The target is the chloroplast small ribosomal subunit protein uS15c from Cycas taitungensis. The site is a mostly helical surface where leucines, isoleucines and a tryptophan lie among polar and positively charged side chains.

Target sequence: MPKNSPIRSSLILKERRRSVESQIYHLTDRILRLTHHLELHRRDYSSQRGLWQILGKRKRLLVYLSKRNRPRYEDLIGQLSIRGLKIR

The binder is a nanobody (VHH), starting from this sequence: EVQLLESGGGEVQPGGSLRLSCAASGFAFRLYTMHWYRQAPGKQREWVSTIDVFGDTDYAESVKGRFTISRDNAKNTLYLQMSSLRAEDTAVYYCAREDYVRLGKFVWGQGTLVTVKP

Backbone model:
Amino acid sequence: MPKNSPIRSSLILKERRRSVESQIYHLTDRILRLTHHLELHRRDYSSQRGLWQILGKRKRLLVYLSKRNRPRYEDLIGQLSIRGLKIR
Amino acid sequence: EVQLLESGGGEVQPGGSLRLSCAASGFAFRLYTMHWYRQAPGKQREWVSTIDVFGDTDYAESVKGRFTISRDNAKNTLYLQMSSLRAEDTAVYYCAREDYVRLGKFVWGQGTLVTVKP
């Protein structure tokens, strides 16, 4: 599992906790944790539902950012390398 | 344990059709965004199509209107329906699963060869 402390801490301090990018980073951290959990506990349907909800929320925020500020969106996508979520 | 096994490749004449399948096992298929990529001889692997967990699809410009990605979550299977095939579509086609944990580290299948005869 990649450590997310240095990058995530810096982003929280820079972006304030409620910015769109900060929310996407926090959701990505939760996605990482749930995905790891589900690789070990594949029948945990409560966690699977939670992952689905978080993926949906992150997608909506990414769509919002891509429409409001394309350069910020492209920078964020580059940092996260989320190819499957890239809005075209 | 995670496995992706592509099938359905073969030789076809220009204008023909093929349906590729990717059988997935070892993970909760319905929770993952899935992709098709392809690699022509001597070229870099390139993105072809994506289907997310909500069923939303996207396509590379070179295949729009000719290829259709779909998934059957009950069968843990990803599909690529290819039509109006051209010589430039000749490639090894790979199924790929999104890796939400490691950026850019998709889980890849072994690939299936599609040859469009000139």

All structures and effects here come from computational prediction, not measurement. Each candidate is compared with the baseline, the best design so far. Residues are numbered sequentially along each chain, not by an antibody scheme.

In the binder's CDR1 loop, R30 hydrogen-bonds to target Q48. What does R30->H do?

The predicted effect is neutral, and the starting design remains the baseline. The histidine variant cannot be placed reliably, so it is unclear whether anything replaces the hydrogen bond.

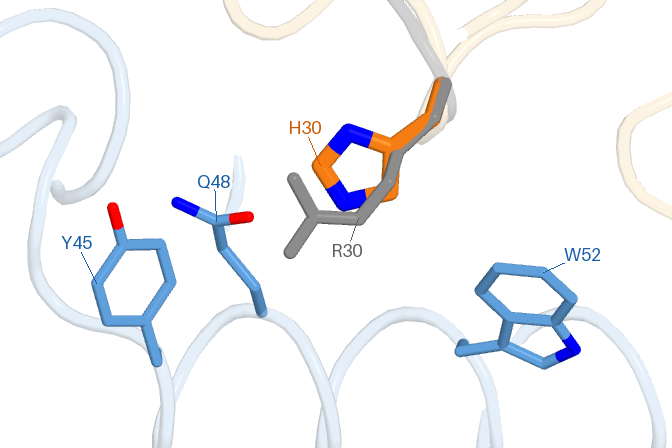
R30->H overlaid on the earlier pose, with the old side chain gray, the new one orange, and target Y45, Q48 and W52 blue. These views use one predicted model apiece and draw its polar contacts as dashes; a bond that most other predictions lack is treated as absent in the text.

How does V101->E fare in CDR3, where the valine rests against target L32 and T35?

Predicted affinity is about the same, so valine stays. Glutamate keeps only the L32 contact, and binder F54 loses its packing against target L55. The glutamate's carbon stem may partly stand in for valine.

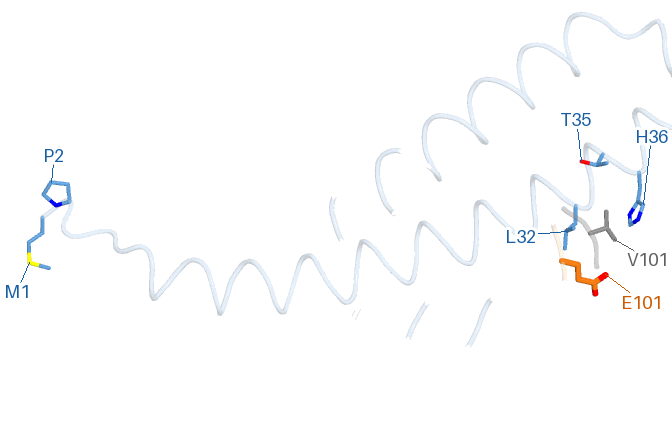
V101->E beside target L32, T35 and H36.

L31 in CDR1 lies against target Q48 and L51. What follows from L31->Q?

The modelled interaction gets weaker, and leucine is retained. No dependable structure emerges, but a polar amide is probably a poorer partner for the hydrocarbon side chain of L51.

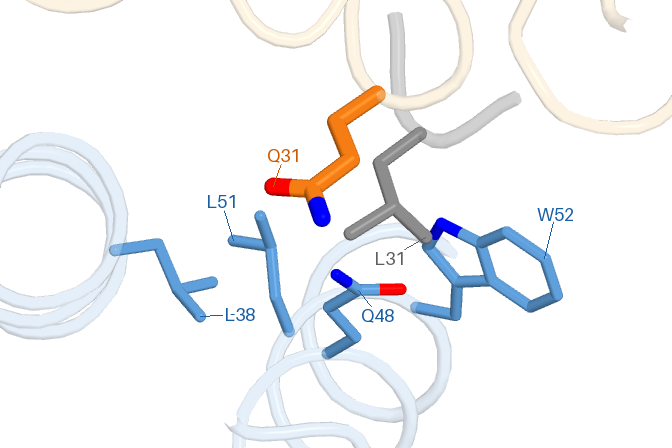
L31->Q with target L38, Q48, L51 and W52.

What happens with Y100->L, which replaces a CDR3 ring that contacts target I31 and L55?

Predicted affinity increases greatly, and this candidate becomes the baseline. Leucine keeps both contacts, and its backbone hydrogen-bonds to target R58. The binder shifts, bringing its R102 against target G84 and its L103 against R58. The smaller side chain plausibly lets the whole loop settle closer.

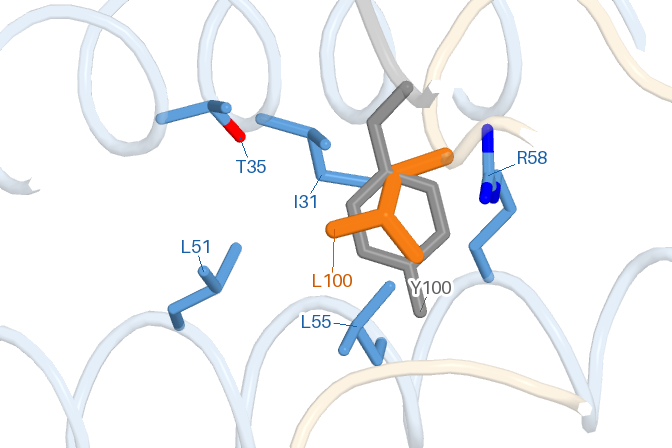
Y100->L among target I31, L51, L55 and R58.

V53 in CDR2 only grazes target W52. Does V53->P matter?

The predicted effect is strongly positive, and proline joins L100 in the baseline. It too only grazes W52, while binder V101 gains packing against target I31. The local contacts do not explain the gain; proline's restricted backbone may hold CDR2 in a shape that suits the target.

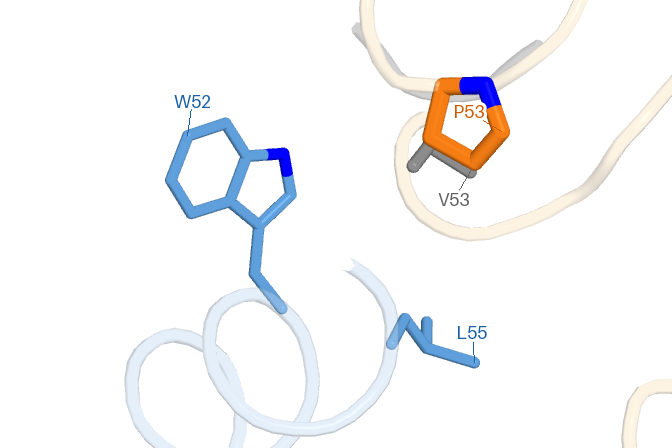
V53->P near target W52 and L55.

What comes of K105->N, at a CDR3 lysine in faint contact with target S81?

The modelled interaction is essentially unchanged, and lysine stays. Asparagine hydrogen-bonds to the backbone of S81, but at the edge of an interface such a bond may do little more than replace one to water.

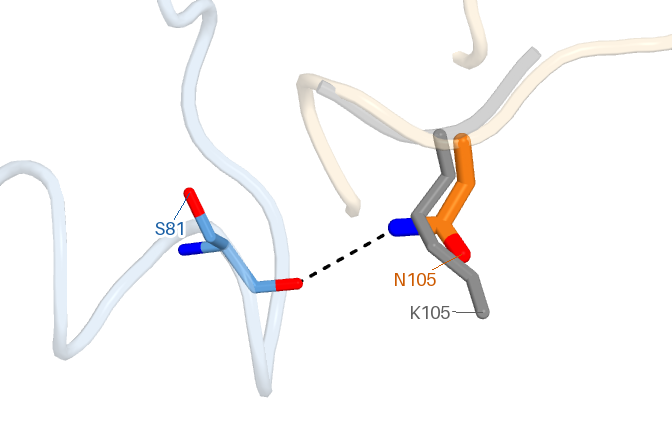
K105->N next to target S81.

Binder L31 now sits against target Q48, L51 and W52. How does L31->K compare?

Predicted affinity decreases sharply, and the candidate is dropped. Its binding geometry is uncertain, but together with the glutamine result, this suggests that the patch prefers a nonpolar side chain and tolerates a positive charge poorly.

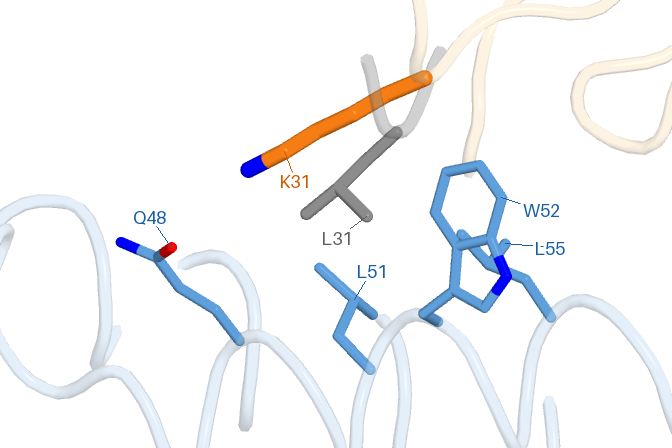
L31->K facing target Q48, L51, W52 and L55.

F54 in CDR2 spans target W52, L55, G56 and K59. What is the effect of F54->L?

The modelled interaction gets much weaker, so phenylalanine remains. The variant has no trustworthy placement. Leucine is also hydrophobic, but it probably cannot match a flat ring in covering the space over G56, which has no side chain.

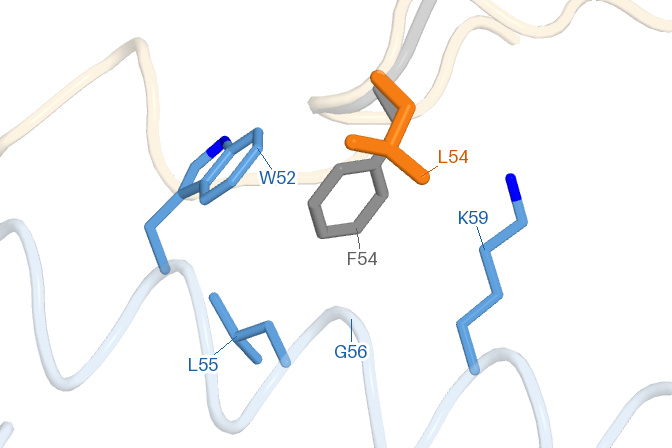
F54->L overlaid on the earlier pose, with target W52, L55, G56 and K59.

What does G104->P do at a CDR3 position with no consistent target contact?

The predicted effect is negative, and glycine is kept. Proline makes no consistent contact either, but the binder moves: its D58 meets target K86, its E98 forms a salt bridge with target R83, and its V101 leaves target G84. Glycine may permit a loop shape that proline cannot adopt.

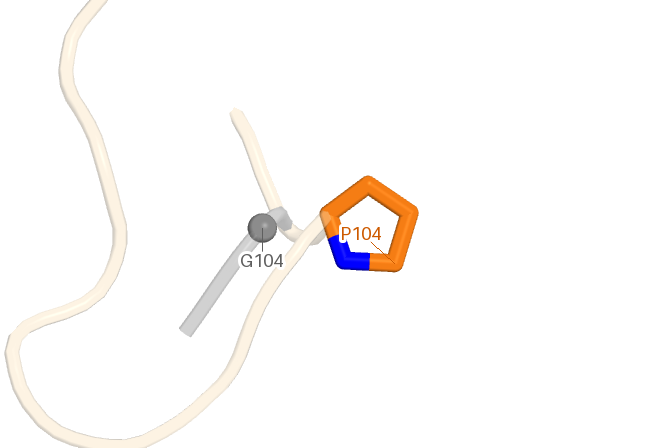
G104->P with the old binder overlaid on the new pose and no target residue close enough to draw.

D56 in CDR2 forms a salt bridge with target K59. How does D56->Y turn out?

There is a large decrease in predicted affinity, and aspartate stays. Although the new arrangement is uncertain, neutral tyrosine cannot pair charges with lysine, so the lost salt bridge is a likely cause. Added bulk may also contribute.

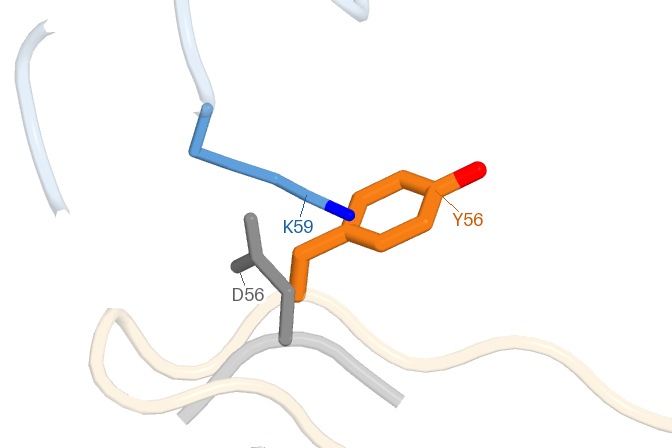
D56->Y opposite target K59.

In the current baseline, binder V101 touches target I31, L32 and G84. What about V101->K?

The predicted effect is strongly negative, leaving the baseline as it is. Lysine holds only L32, although binder L103 and G104 gain backbone hydrogen bonds to target L80 and S81, respectively, and L103 meets target I82. Lost packing and an added positive charge near a basic target may both count. Glutamate's neutral result fits this, though it comes from an earlier baseline.

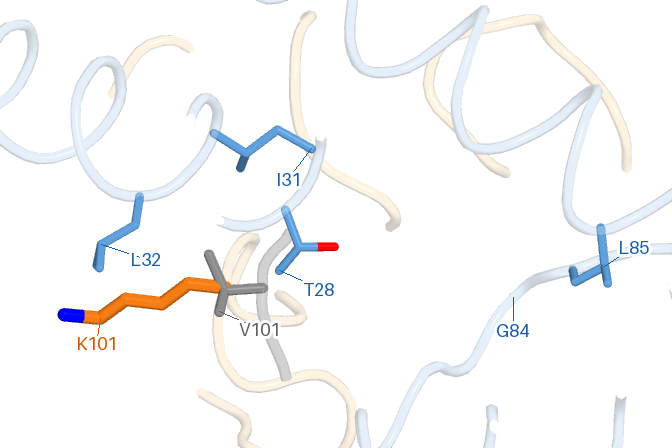
V101->K with target T28, I31, L32 and G84.

Back in CDR2, the ring of binder F54 lies across target W52, L55, G56 and K59. How does F54->T compare with the baseline?

Predicted affinity decreases by a wide margin, and phenylalanine is kept. The variant's position on the target is unresolved, but small, polar threonine probably covers little of the surface that the ring does. Read alongside the leucine result, this suggests that the position needs a broad aromatic face.

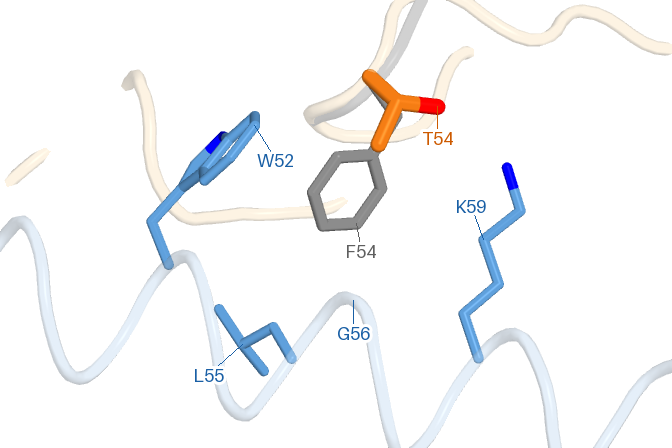
F54->T overlaid on the earlier pose, beside target W52, L55, G56 and K59.

Does R102->N change anything, given that this CDR3 arginine leans on target G84?

Predicted affinity holds about level, and the substitution is not adopted. Asparagine merely brushes target L80 and S81, and binder V101 loses its G84 contact. Packing against G84 therefore seems to contribute little by itself.

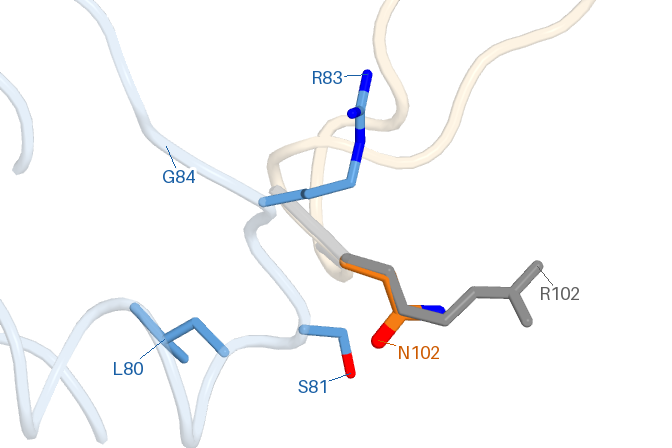
R102->N near target L80, S81, R83 and G84.

F27 in CDR1 just reaches target R42. What results from F27->W?

The predicted effect is negligible, so phenylalanine stays. The larger ring settles against target L38 and R42, while binder L31 loses contact with target Q48. The gain and the loss may offset each other.

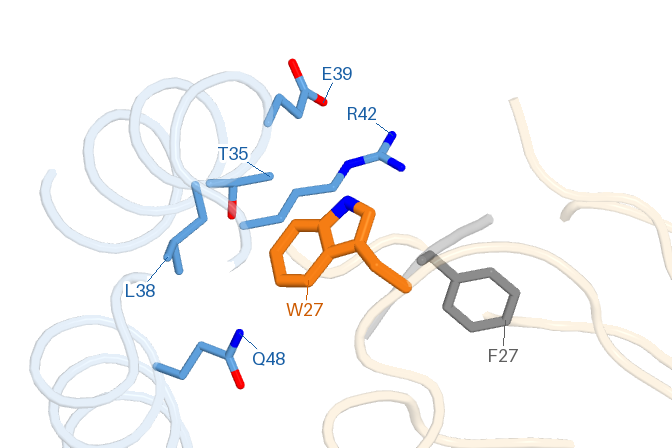
F27->W alongside target L38, R42 and Q48.

Binder L100 contacts target L55 and hydrogen-bonds through its backbone to target R58. Where does L100->W lead?

It leads to a much weaker modelled interaction, and leucine is retained. The tryptophan variant cannot be positioned with confidence. Since tyrosine also ranks far below leucine, the space here appears to suit a compact aliphatic group better than a large ring.

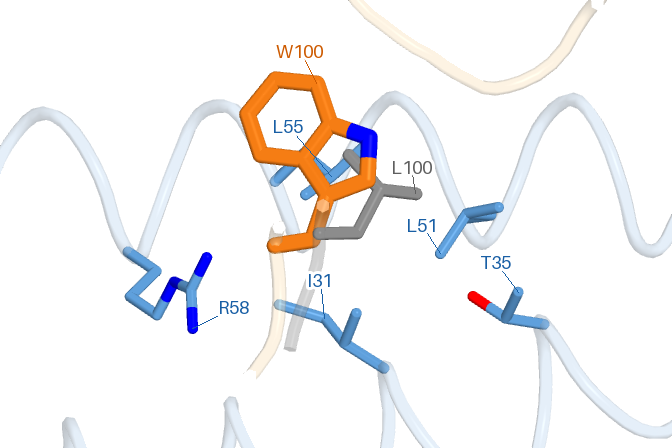
L100->W among target I31, L51, L55 and R58.

What is the effect of Y32->D, at a CDR1 tyrosine that now only skims target T35?

Predicted affinity decreases steeply, and tyrosine stays. Aspartate has no lasting target contact, binder L31 loses target Q48, and binder V101 loses target I31. The ring may support the neighbouring loops, a role that its slight direct contact would not reveal.

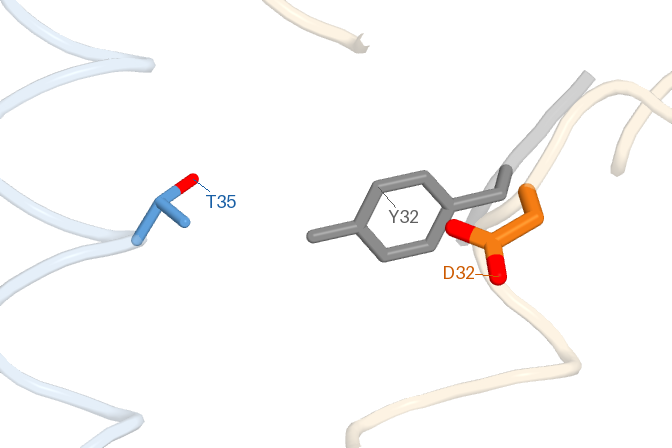
Y32->D beside target T35.

Binder R30 now makes only glancing contact with target Q48 and W52. How does R30->Y fare?

The modelled interaction becomes far weaker, and arginine remains. Tyrosine both packs against Q48 and hydrogen-bonds to it, while binder V101 loses target G84. These contacts do not explain so large a drop, especially as histidine is tolerated in the starting design.

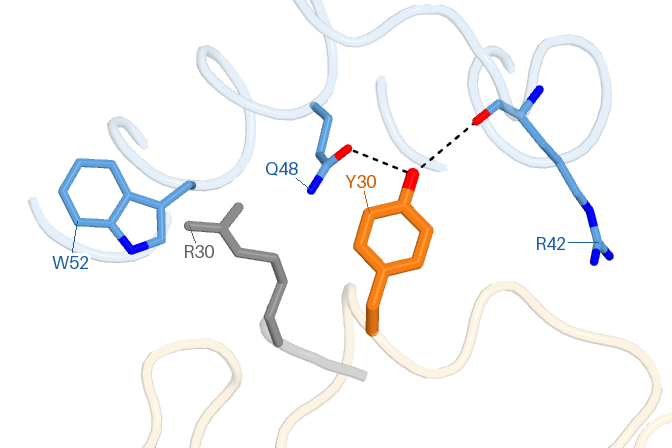
R30->Y with target R42, Q48 and W52.

What happens with L103->S, where the CDR3 leucine lies along target R58?

Predicted affinity decreases, so leucine is kept. The binder shifts, and serine forms a backbone-to-backbone hydrogen bond with target S81 and contacts target I82 and R83. Binder E98 gains a salt bridge to R83, while binder V101 leaves target G84. As with G104->P, the new contacts apparently do not make up for the arrangement they replace.

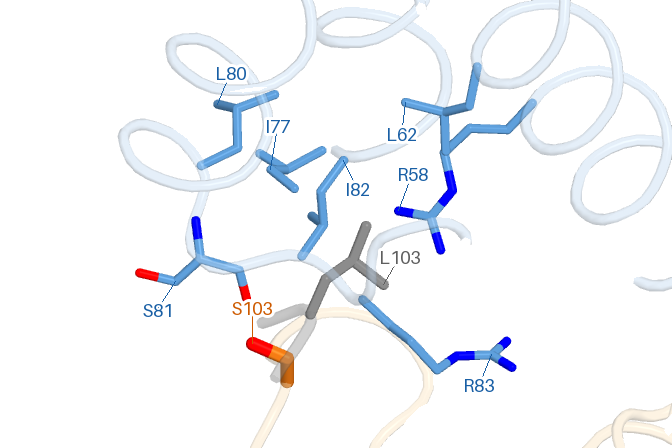
L103->S amid target R58, L80, S81, I82 and R83.

A28 in CDR1 lightly touches target R42 and Q48. What does A28->L do?

The modelled interaction gets stronger, and this candidate becomes the baseline. Leucine packs against target L38 and Q48, while binder L31 gives up its Q48 contact. The longer side chain probably covers nonpolar surface that alanine cannot reach.

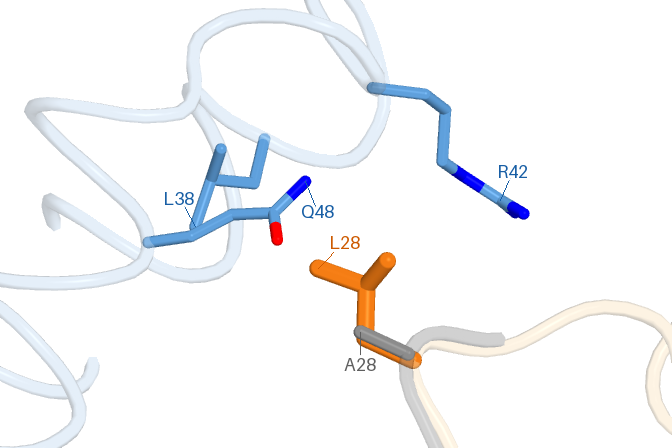
A28->L near target L38, R42 and Q48.

The best design overall carries A28->L + V53->P + Y100->L. Its predicted affinity is far above that of the start, and its interface is modelled with confidence.

Final sequence: EVQLLESGGGEVQPGGSLRLSCAASGFLFRLYTMHWYRQAPGKQREWVSTIDPFGDTDYAESVKGRFTISRDNAKNTLYLQMSSLRAEDTAVYYCAREDLVRLGKFVWGQGTLVTVKP

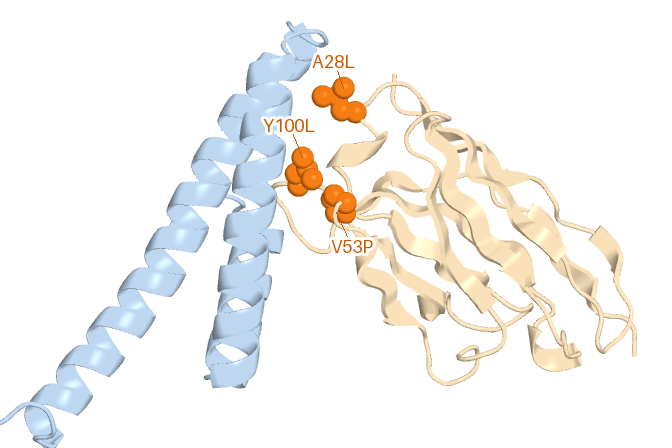
The final complex, with the target pale blue, the binder pale orange, and side chains that differ from the start as orange spheres.

Against this target, the predictions favor nonpolar side chains of well-matched size across the CDR loops. In CDR1, L28 covers target L38 and Q48, L31 covers target L51 and W52, and the backbone of G26 hydrogen-bonds to target R42. In CDR2, they favor the aromatic F54 over target W52, L55, G56 and K59, with the binder's acidic D52 and D56 paired to K59. In CDR3, compact L100 fits target I31 and L55 and bonds through its backbone to target R58, while V101 meets target I31 and L32, and L103 meets target R58 and L80.

The predictions also favor binder P53, Y32 and G104, probably for loop shape, and are largely indifferent to the substitutions tried at binder positions 27, 102 and 105. They argue against polar side chains at 31 and 103, large rings at 100, smaller nonaromatic residues at 54, lysine at 101, and tyrosine at 30 or 56.